The target is a fructosamine kinase from Flavobacteriales, and the binder is a minibinder of 89 residues.

Target sequence: MKSISEIIQYETGNKPQALKRLNGGDINQVYHCITKKNQFVVKVNYSEKYPKIFEKEKKGLELLNKSSFIIPNVFSNGSLKQLDYLILEYINPGKFINWEIFGENLASLHQITSEEFGLDYDNYIGSIEQINSCDKNWFDFYANKRLILLMKLARNKNLLTNKDCNDIEHICNSLKDIIPNSLPSLIHGDLWAGNIISTENGVPVLIDPAVYYGHPEIDWAMLDLFGNFPKISFDTYNEINPLEIGFQNRKDIYQLYPLLVHLVLFGSGYYSAVKRIFKKYS

Starting binder sequence: MSKKEQYKQLFEIGKELLVVVKMPPPDKEVIPHYMFFQNILHEFNELDTDDTEEMRALREILKEVGREILASGLADEELRKEIEELLAQ

Structure prediction before any mutation:
């Protein structure tokens, strides 16, 4: 609290008039800060815990800002004493999301492409390091940088059997037969309902990215897994960026990654969800 | 996959969710678990067309998860309403 007030004074030139904790149980401490001139969201973490997490989040927000989405502006980031921090624009959340505009804006985001899948730096998905070393082939990238890495981590924690690992490897070898080709598209990477807010007029705002250049179906599959979306949003997106037929049947292949992330973070509570995907594709 | 096997898969997921929602990790957000549960509940509602031992067992475990989520006070209005409808069955 006192150190957070010092950070705000140092960065903004104004002392906080109000400082309210917004979260419990997050890897970061997140505050709503009111000064006489401005409102901010302030994120803090102990410097040794997640190296460069706020520098990486700043870069992710800057990438998303190339799209048509409203993205909170980064006011500053840095370190003071033993705290790393990120200071963002406060956006007063609205009561509804315009899901037609969401579909349009997600199409705009996915139209930003690159030569390769990945990113020139690694980032985080939650508290887990997300490896982004580049590859021209999505099937190799998704297998090696998403599924196999998490499989090994889960196996080392005794959360998967050797048979489960064989099933995941079989899925990895089958990806080219299930997933359509795509250009490397800029994706949010952690697009679940809690990372979407709106302005007071319902204009969609994205927060807390785990960006990389990936398959655009990753974002739709994540939103389907940990949230819901109206049909109008998906239809509007497809008018602009038509997905290949069959997404509903293959979406669980993309959902395997975030389910493995949850298995690692929360233990056997996600095992049966992961297991039913293996059974479908084995 | 048979309906019986689908009920059994959802039952195992429900049992695992019950553990997760009762004792959430202290440094982790619980809302993704609730959204996942909401989607499991939607799957159950689409399948709930007969009266079998497997279906009744699944309904009861989903009710237990729902009670824990309601007790948290963190469910949004839509999820709370859906849980209340489940509990009335």
């Amino acid at each position: 609290m006192k150190s957070i007030s010092e950070i705000i004074q140092y960065e903004t030139g104004n002392k906080p008039q109000a400082l309210k904790r917004l979260n419990g149980g997050d890897i970061n401490q997140v505050y709503h800060c009111i000064t006489k001139k401005n409102q901010f969201v302030v994120k803090v973490n102990y410097s040794e815990k997640y190296p460069k997490i706020f520098e990486k989040e700043k870069k992710g927000l800057e990438l998303l800002n190339k799209s048509s989405f409203i993205i909170p502006n980064v006011f500053s980031n840095g370190s003071l004493k033993q705290l790393d921090y990120l200071i963002l624009e406060y956006i007063n959340p609205g009561k509804f999301i315009n899901w037609e505009i969401f579909g349009e804006n997600l199409a705009s985001l996915h139209q930003i492409t690159s030569e390769e899948f990945g990113l020139d730096y690694d980032n985080y998905i939650g508290s887990i390091e997300q490896i982004n070393s580049c590859d021209k082939n999505w099937f190799d990238f998704y297998a090696n940088k998403r599924l196999i890495l998490l499989m090994k981590l889960a196996r080392n924690k005794n959360l998967l059997t050797n048979k489960d690992c064989n099933d995941i490897e079989h899925i990895c070898n089958s990806l080219k037969d299930i997933i359509p080709n795509s250009l490397p598209s800029l994706i949010h990477g952690d697009l679940w309902a809690g990372n979407i807010i709106s302005t007071e007029n319902g204009v969609p705002v994205l927060i807390d990215p785990a960006v990389y250049y990936g398959h655009p179906e990753i974002d739709w599959a994540m939103l389907d897994l940990f949230g819901n979306f109206p049909k109008i949003s998906f239809d509007t997106y497809n008018e602009i960026n038509p997905l290949e037929i069959g997404f509903q049947n293959r979406k669980d292949i993309y959902q395997l990654y975030p389910l493995l992330v949850h298995l690692v973070l929360f233990g056997s509570g996600y095992y049966s969800a992961v297991k039913r995907i293996f059974k479908k594709y084995s | 996959m048979s309906k019986k096997e689908q009920y059994k898969q959802l039952f195992e997921i429900g049992k695992e969710l019950l553990v997760v929602v009762k004792m959430p990790p202290p440094d982790k957000e619980v809302i993704p678990h609730y959204m996942f549960f909401q989607n499991i509940l939607h799957e159950f509602n689409e399948l709930d067309t007969d009266d079998t031992e497997e279906m009744r067992a699944l309904r009861e475990i989903l009710k237990e998860v729902g009670r824990e989520i309601l007790a948290s006070g963190l469910a949004d209005e839509e999820l709370r309403k859906e849980i209340e409808e489940l509990l009335a069955q």

The site combines target loops carrying W192 and F226 with helical segments carrying L225, H262, F266, Y270, A273 and R276. It is rich in aromatic rings, with polar groups among them. The binder's first helix lies along the target from G269 to R276, while its second reaches across the aromatic residues.

All structures and outcomes here are computed rather than measured, so every statement about binding is a prediction. Each variant is built from and compared with the baseline, the best design up to that point.

## Variant 1: L10Y

L10Y, in the first helix, comes out behind the starting design in the prediction. Leucine only grazes target R276, and the larger tyrosine does no more. Elsewhere, binder N39 loses its hydrogen bond to the backbone of target L225 and gains one to D224, so the ring may disturb the fit indirectly.

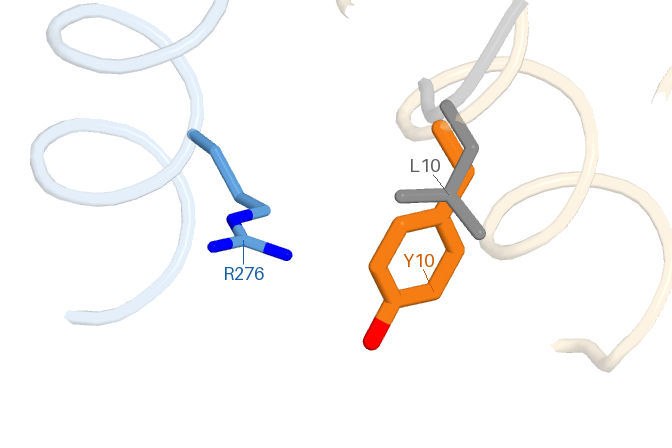
L10Y beside target R276, with the old side chain in gray, the new one in orange and the target in blue. Here and below, any dashes link polar atoms that lie close in one sampled model; the discussion ignores those that don't recur across predictions.

## Variant 2: I13V, E16D and F36I

Together, I13V and E16D in the first helix and F36I in the second are computed to be strongly unfavorable. In the baseline, I13 rests against target S272, A273 and R276, E16 hydrogen bonds to Y271 and S272, and F36 sits among L225, F226, Y270 and A273. The variant cannot be placed reliably on the target. The smaller side chains may fall short of these partners, but their effects cannot be separated.

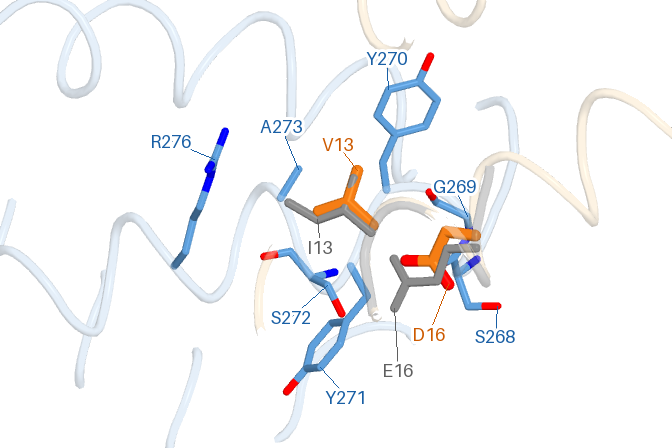
E16D and I13V laid onto the earlier pose, near target G269, Y271, S272, A273 and R276.

## Variant 3: H33W

In the second helix, H33W comes out behind in the prediction. Histidine lies against target F266 and Y270 and hydrogen bonds to Y270. Tryptophan touches G269 and Y270 but makes no such bond, and binder V20 and F36 lose contact with G269 and Y270, respectively. The larger ring probably crowds its neighbors.

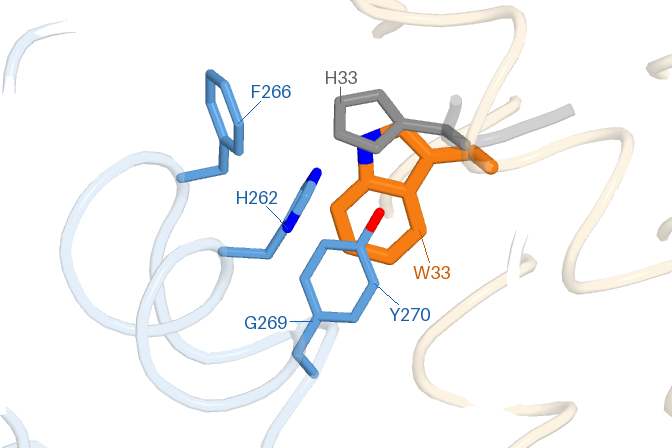
H33W with target H262, F266, G269 and Y270.

## Variant 4: F36N

The prediction puts F36N far behind the baseline. Phenylalanine fills a hydrophobic patch, whereas the small, polar asparagine keeps only the contact with target Y270 and adds a hydrogen bond to the G269 backbone. The binder shifts, and its Q9 and I13 leave target R276. This suggests that the ring anchors the whole pose.

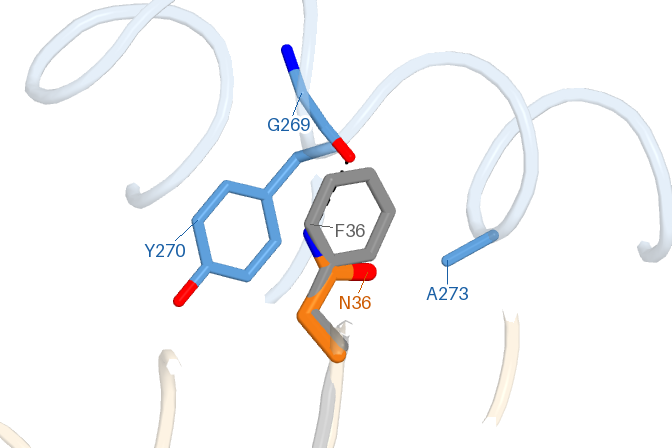
F36N with the old binder laid onto the new pose, near target G269, Y270 and A273.

## Variant 5: I13F

I13F is computed to be unfavorable. Phenylalanine meets the same target residues as isoleucine, S272, A273 and R276, and binder Q9 even gains a hydrogen bond to R276. The contacts do not explain the setback.

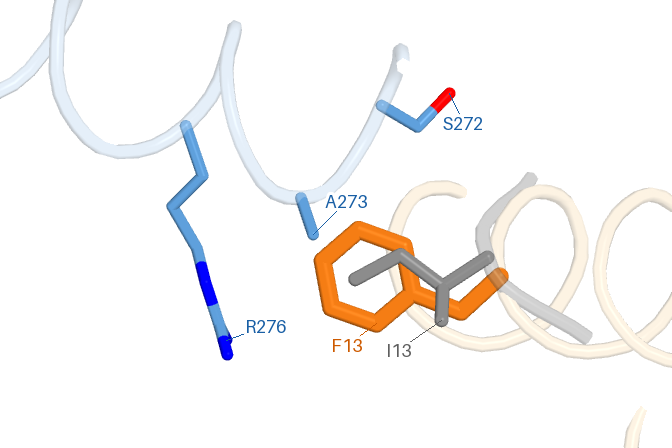
I13F against target S272, A273 and R276.

## Variant 6: P32Q

P32Q, in the second helix, comes out ahead in the prediction and becomes the baseline. Glutamine keeps proline's contacts with target W192 and F226 and adds a hydrogen bond to H262. Reaching this histidine may account for the gain, and removing proline may also help the helix by restoring a backbone hydrogen bond donor.

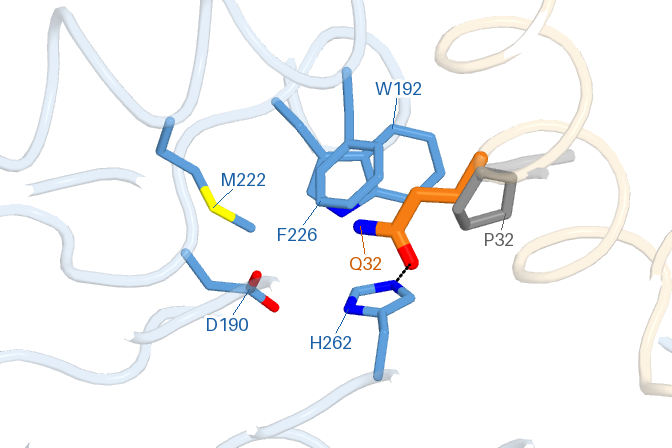
P32Q among target D190, W192, M222, F226 and H262.

## Variant 7: V30R

V30R, also in the second helix, is computed to be favorable and is carried forward with P32Q. Neither valine nor arginine makes a lasting contact with the target, so the contacts offer no explanation. Arginine's greater preference for helices is one possible contribution.

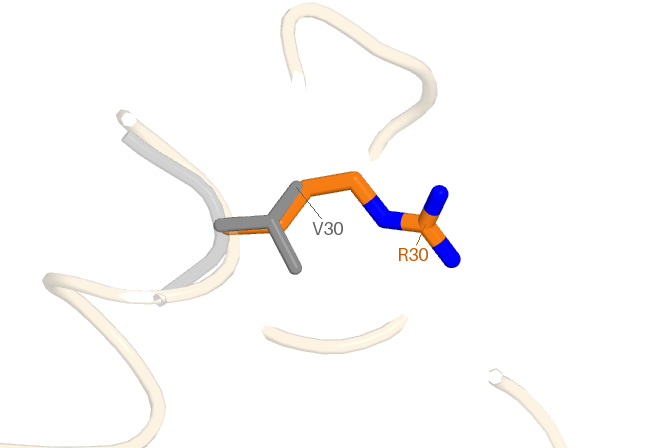
V30R, with no target residue close enough to be drawn.

## Variant 8: E16Q

With E16Q, the design comes out behind in the prediction. Glutamine preserves the packing against target G269 and S272, along with the hydrogen bonds to the S272 side chain and the Y271 and S272 backbone. The lost negative charge may matter, although the contacts themselves show no difference.

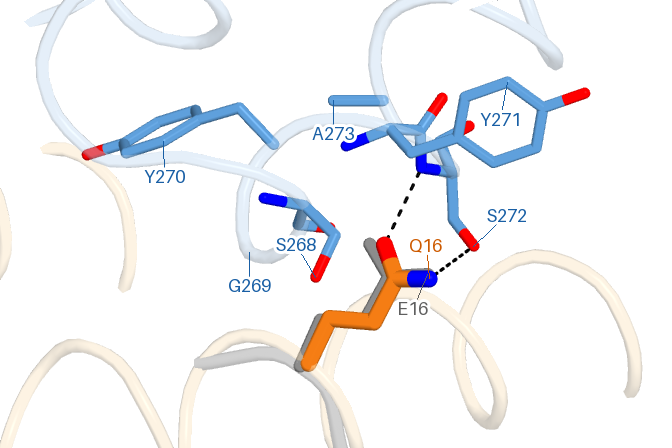
E16Q beside the target segment from S268 to A273.

## Variant 9: H33R

H33R is computed to be strongly unfavorable. Arginine only brushes target F266 and Y270 and lacks histidine's hydrogen bond to Y270. Binder M23 also loses target F266, and binder N39 loses its bonds to the L225 and G227 backbone. A long, flexible side chain appears to be a poor substitute for a compact ring here.

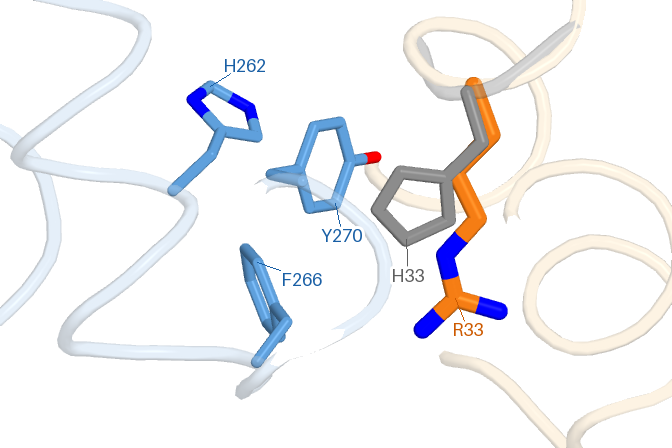
H33R with target H262, F266 and Y270.

## Variant 10: E16G, P25L and D48A

Combining E16G in the first helix with the loop changes P25L and D48A comes out ahead in the prediction, and all three join the baseline. Glycine gives up glutamate's hydrogen bonds and hardly reaches target G269. Leucine settles against target F266, whereas proline had no stable partner, and position 48 has no steady contact before or after.

The new hydrophobic contact is a plausible source of the gain, but no variant isolates it. Given the E16Q result, E16G could even be a cost that the other changes outweigh.

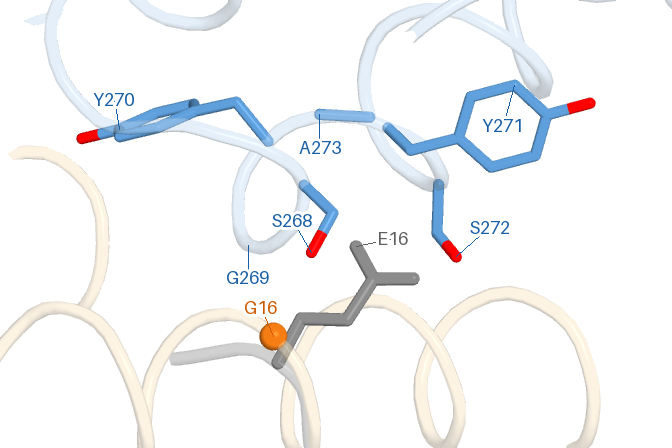
E16G beside target S268, G269, Y270, Y271, S272 and A273.

## Variant 11: Q32K

Q32K comes out about level in the prediction, so glutamine stays. Lysine still lies against target W192 and F226, and it trades the hydrogen bond to H262 for packing there and a salt bridge with D190. The cost of partly burying a charge may cancel the benefit of pairing it.

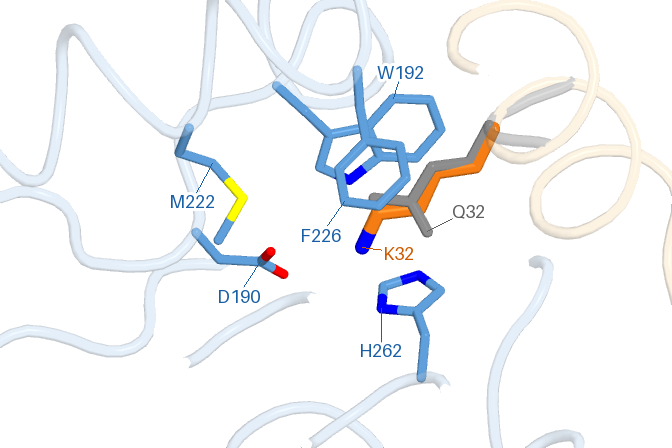
Q32K among target D190, W192, M222, F226 and H262.

## Variant 12: H33V

H33V falls far behind in the prediction. The model finds no dependable placement for this binder. Valine is short, branched and nonpolar, so it probably cannot reproduce histidine's fit against target F266 and Y270, and its side chain cannot hydrogen bond. Like the tryptophan and arginine results, this points to a need for both shape and polarity.

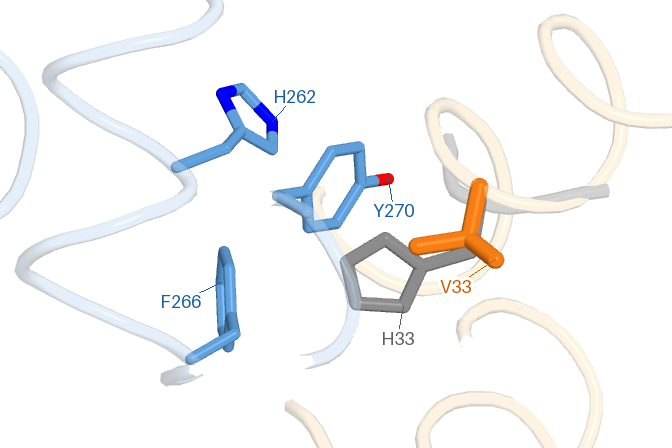
H33V laid onto the earlier pose, near target H262, F266 and Y270.

## Variant 13: L10E

L10E is computed to be roughly neutral and is not kept. Glutamate turns a glancing contact with target R276 into a salt bridge. That arginine already pairs with binder E43, which may leave little to gain from another acidic partner.

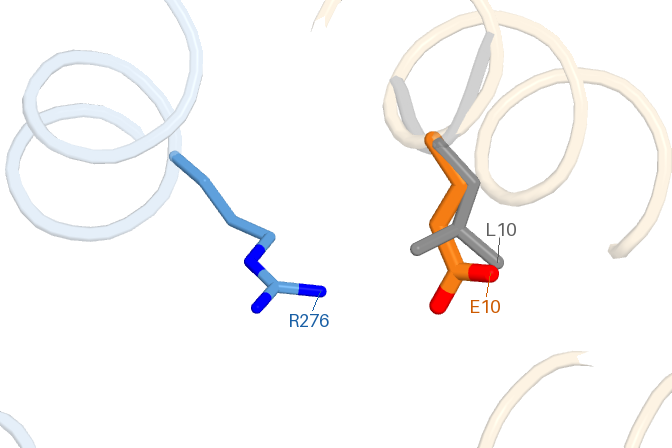
L10E beside target R276.

## Variant 14: Q32M

The prediction places Q32M about even with the baseline, which stays unchanged. Methionine touches target W192, F226 and H262 without glutamine's hydrogen bond, while binder M35 loses contact with W192. Since glutamine, lysine and methionine perform alike, a long, helix-compatible side chain seems to matter more than a particular polar bond.

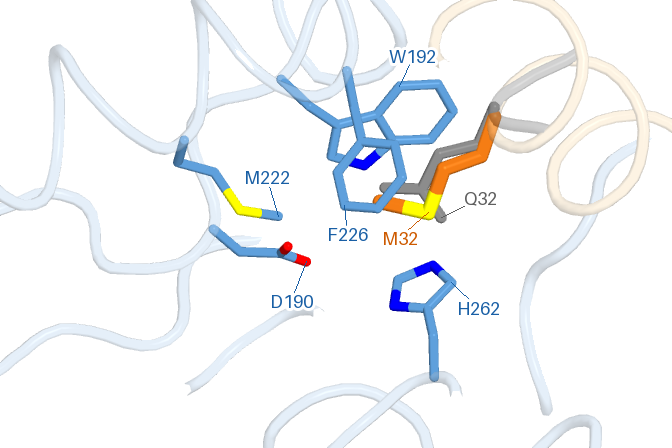
Q32M among target D190, W192, M222, F226 and H262.

## Variant 15: E29H, F36S and I40E

E29H, F36S and I40E, all in the second helix, are together computed to be strongly unfavorable. In the baseline, E29 leans on target F266, F36 nestles among L225, F226, L259, Y270 and A273, and I40 skims R276. The variant has no reliable bound arrangement. Loss of the F36 ring is a likely cause, given F36N, though the other changes may contribute.

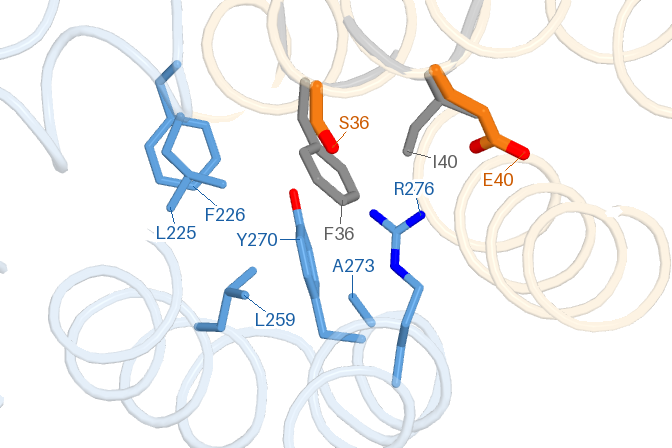
F36S and I40E laid onto the earlier pose, near target L225, F226, L259, Y270, A273 and R276.

## Variant 16: Q9W

Q9W, in the first helix, makes little difference in the prediction and is not adopted. Glutamine contacts target R276, while tryptophan spreads across K275, R276 and K279. These flexible, charged side chains may offer a large ring little hydrophobic shelter.

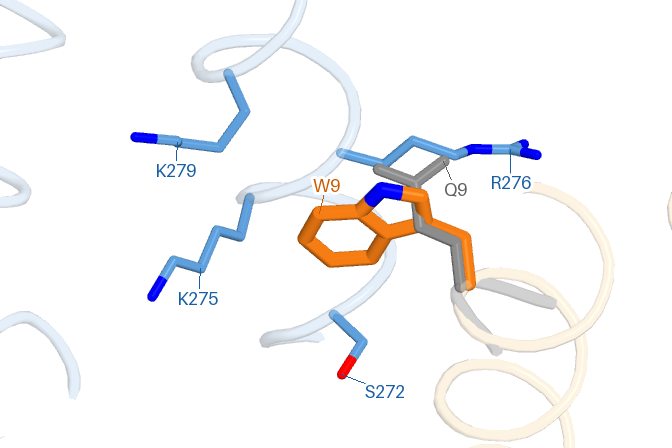
Q9W with target S272, K275, R276 and K279.

## Variant 17: P26N

The loop change P26N is computed to be about neutral, so proline remains. Proline rests against target G25, whereas asparagine only grazes target G25 and D26. This loop contact appears to contribute little.

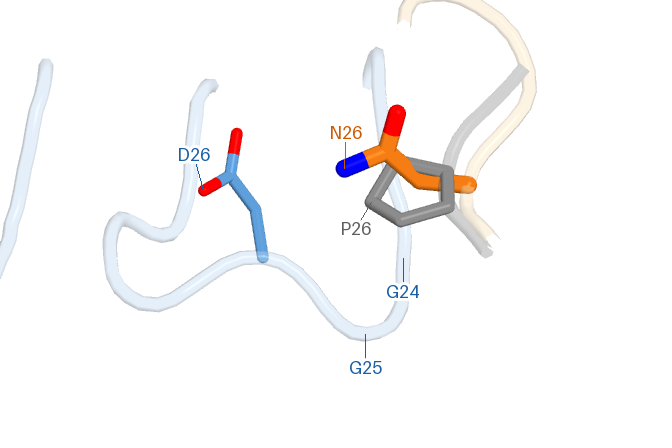
P26N near target G24, G25 and D26.

## The final design

The best design is variant 10, which carries E16G, P25L, V30R, P32Q and D48A. It comes out far ahead of the start in the prediction, with a confidently modeled interface.

Final binder sequence: MSKKEQYKQLFEIGKGLLVVVKMPLPDKERIQHYMFFQNILHEFNELATDDTEEMRALREILKEVGREILASGLADEELRKEIEELLAQ

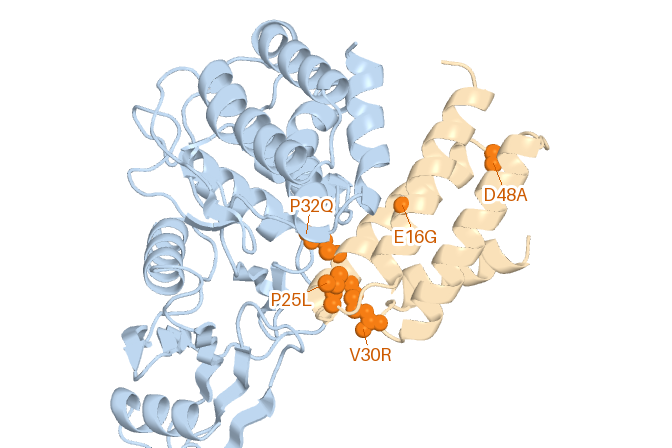
The whole final complex, with the target in pale blue, the binder in pale orange and the side chains that differ from the start as orange spheres.

## What this target wants from a binder

The predictions favor an interface centered on the binder's second helix. Position 36 is best served by phenylalanine in the hydrophobic patch around target F226 and Y270, and position 33 by histidine, which fits against F266 and hydrogen bonds to Y270. Position 32 accepts glutamine, lysine or methionine, all long enough to reach target H262.

Around this core, the predictions prefer isoleucine to phenylalanine at binder position 13. They also favor arginine over valine at position 30, despite its lack of steady contact. Binder L25 against target F266 is supported only as part of a combined change.

Other modeled contacts are never tested by substitution. Binder K28 pairs with target D208 and hydrogen bonds to G194 and N195, binder M35 lies against W192 and F226, binder N39 bonds to the backbone of D224, L225 and G227, and binder E43 pairs with R276.

The predictions argue most strongly against replacing H33 or putting a small polar residue in place of F36. Extra aromatic bulk at binder positions 9, 10 and 13 is neutral or unfavorable, and new salt bridges from positions 10 and 32 bring no clear computed gain.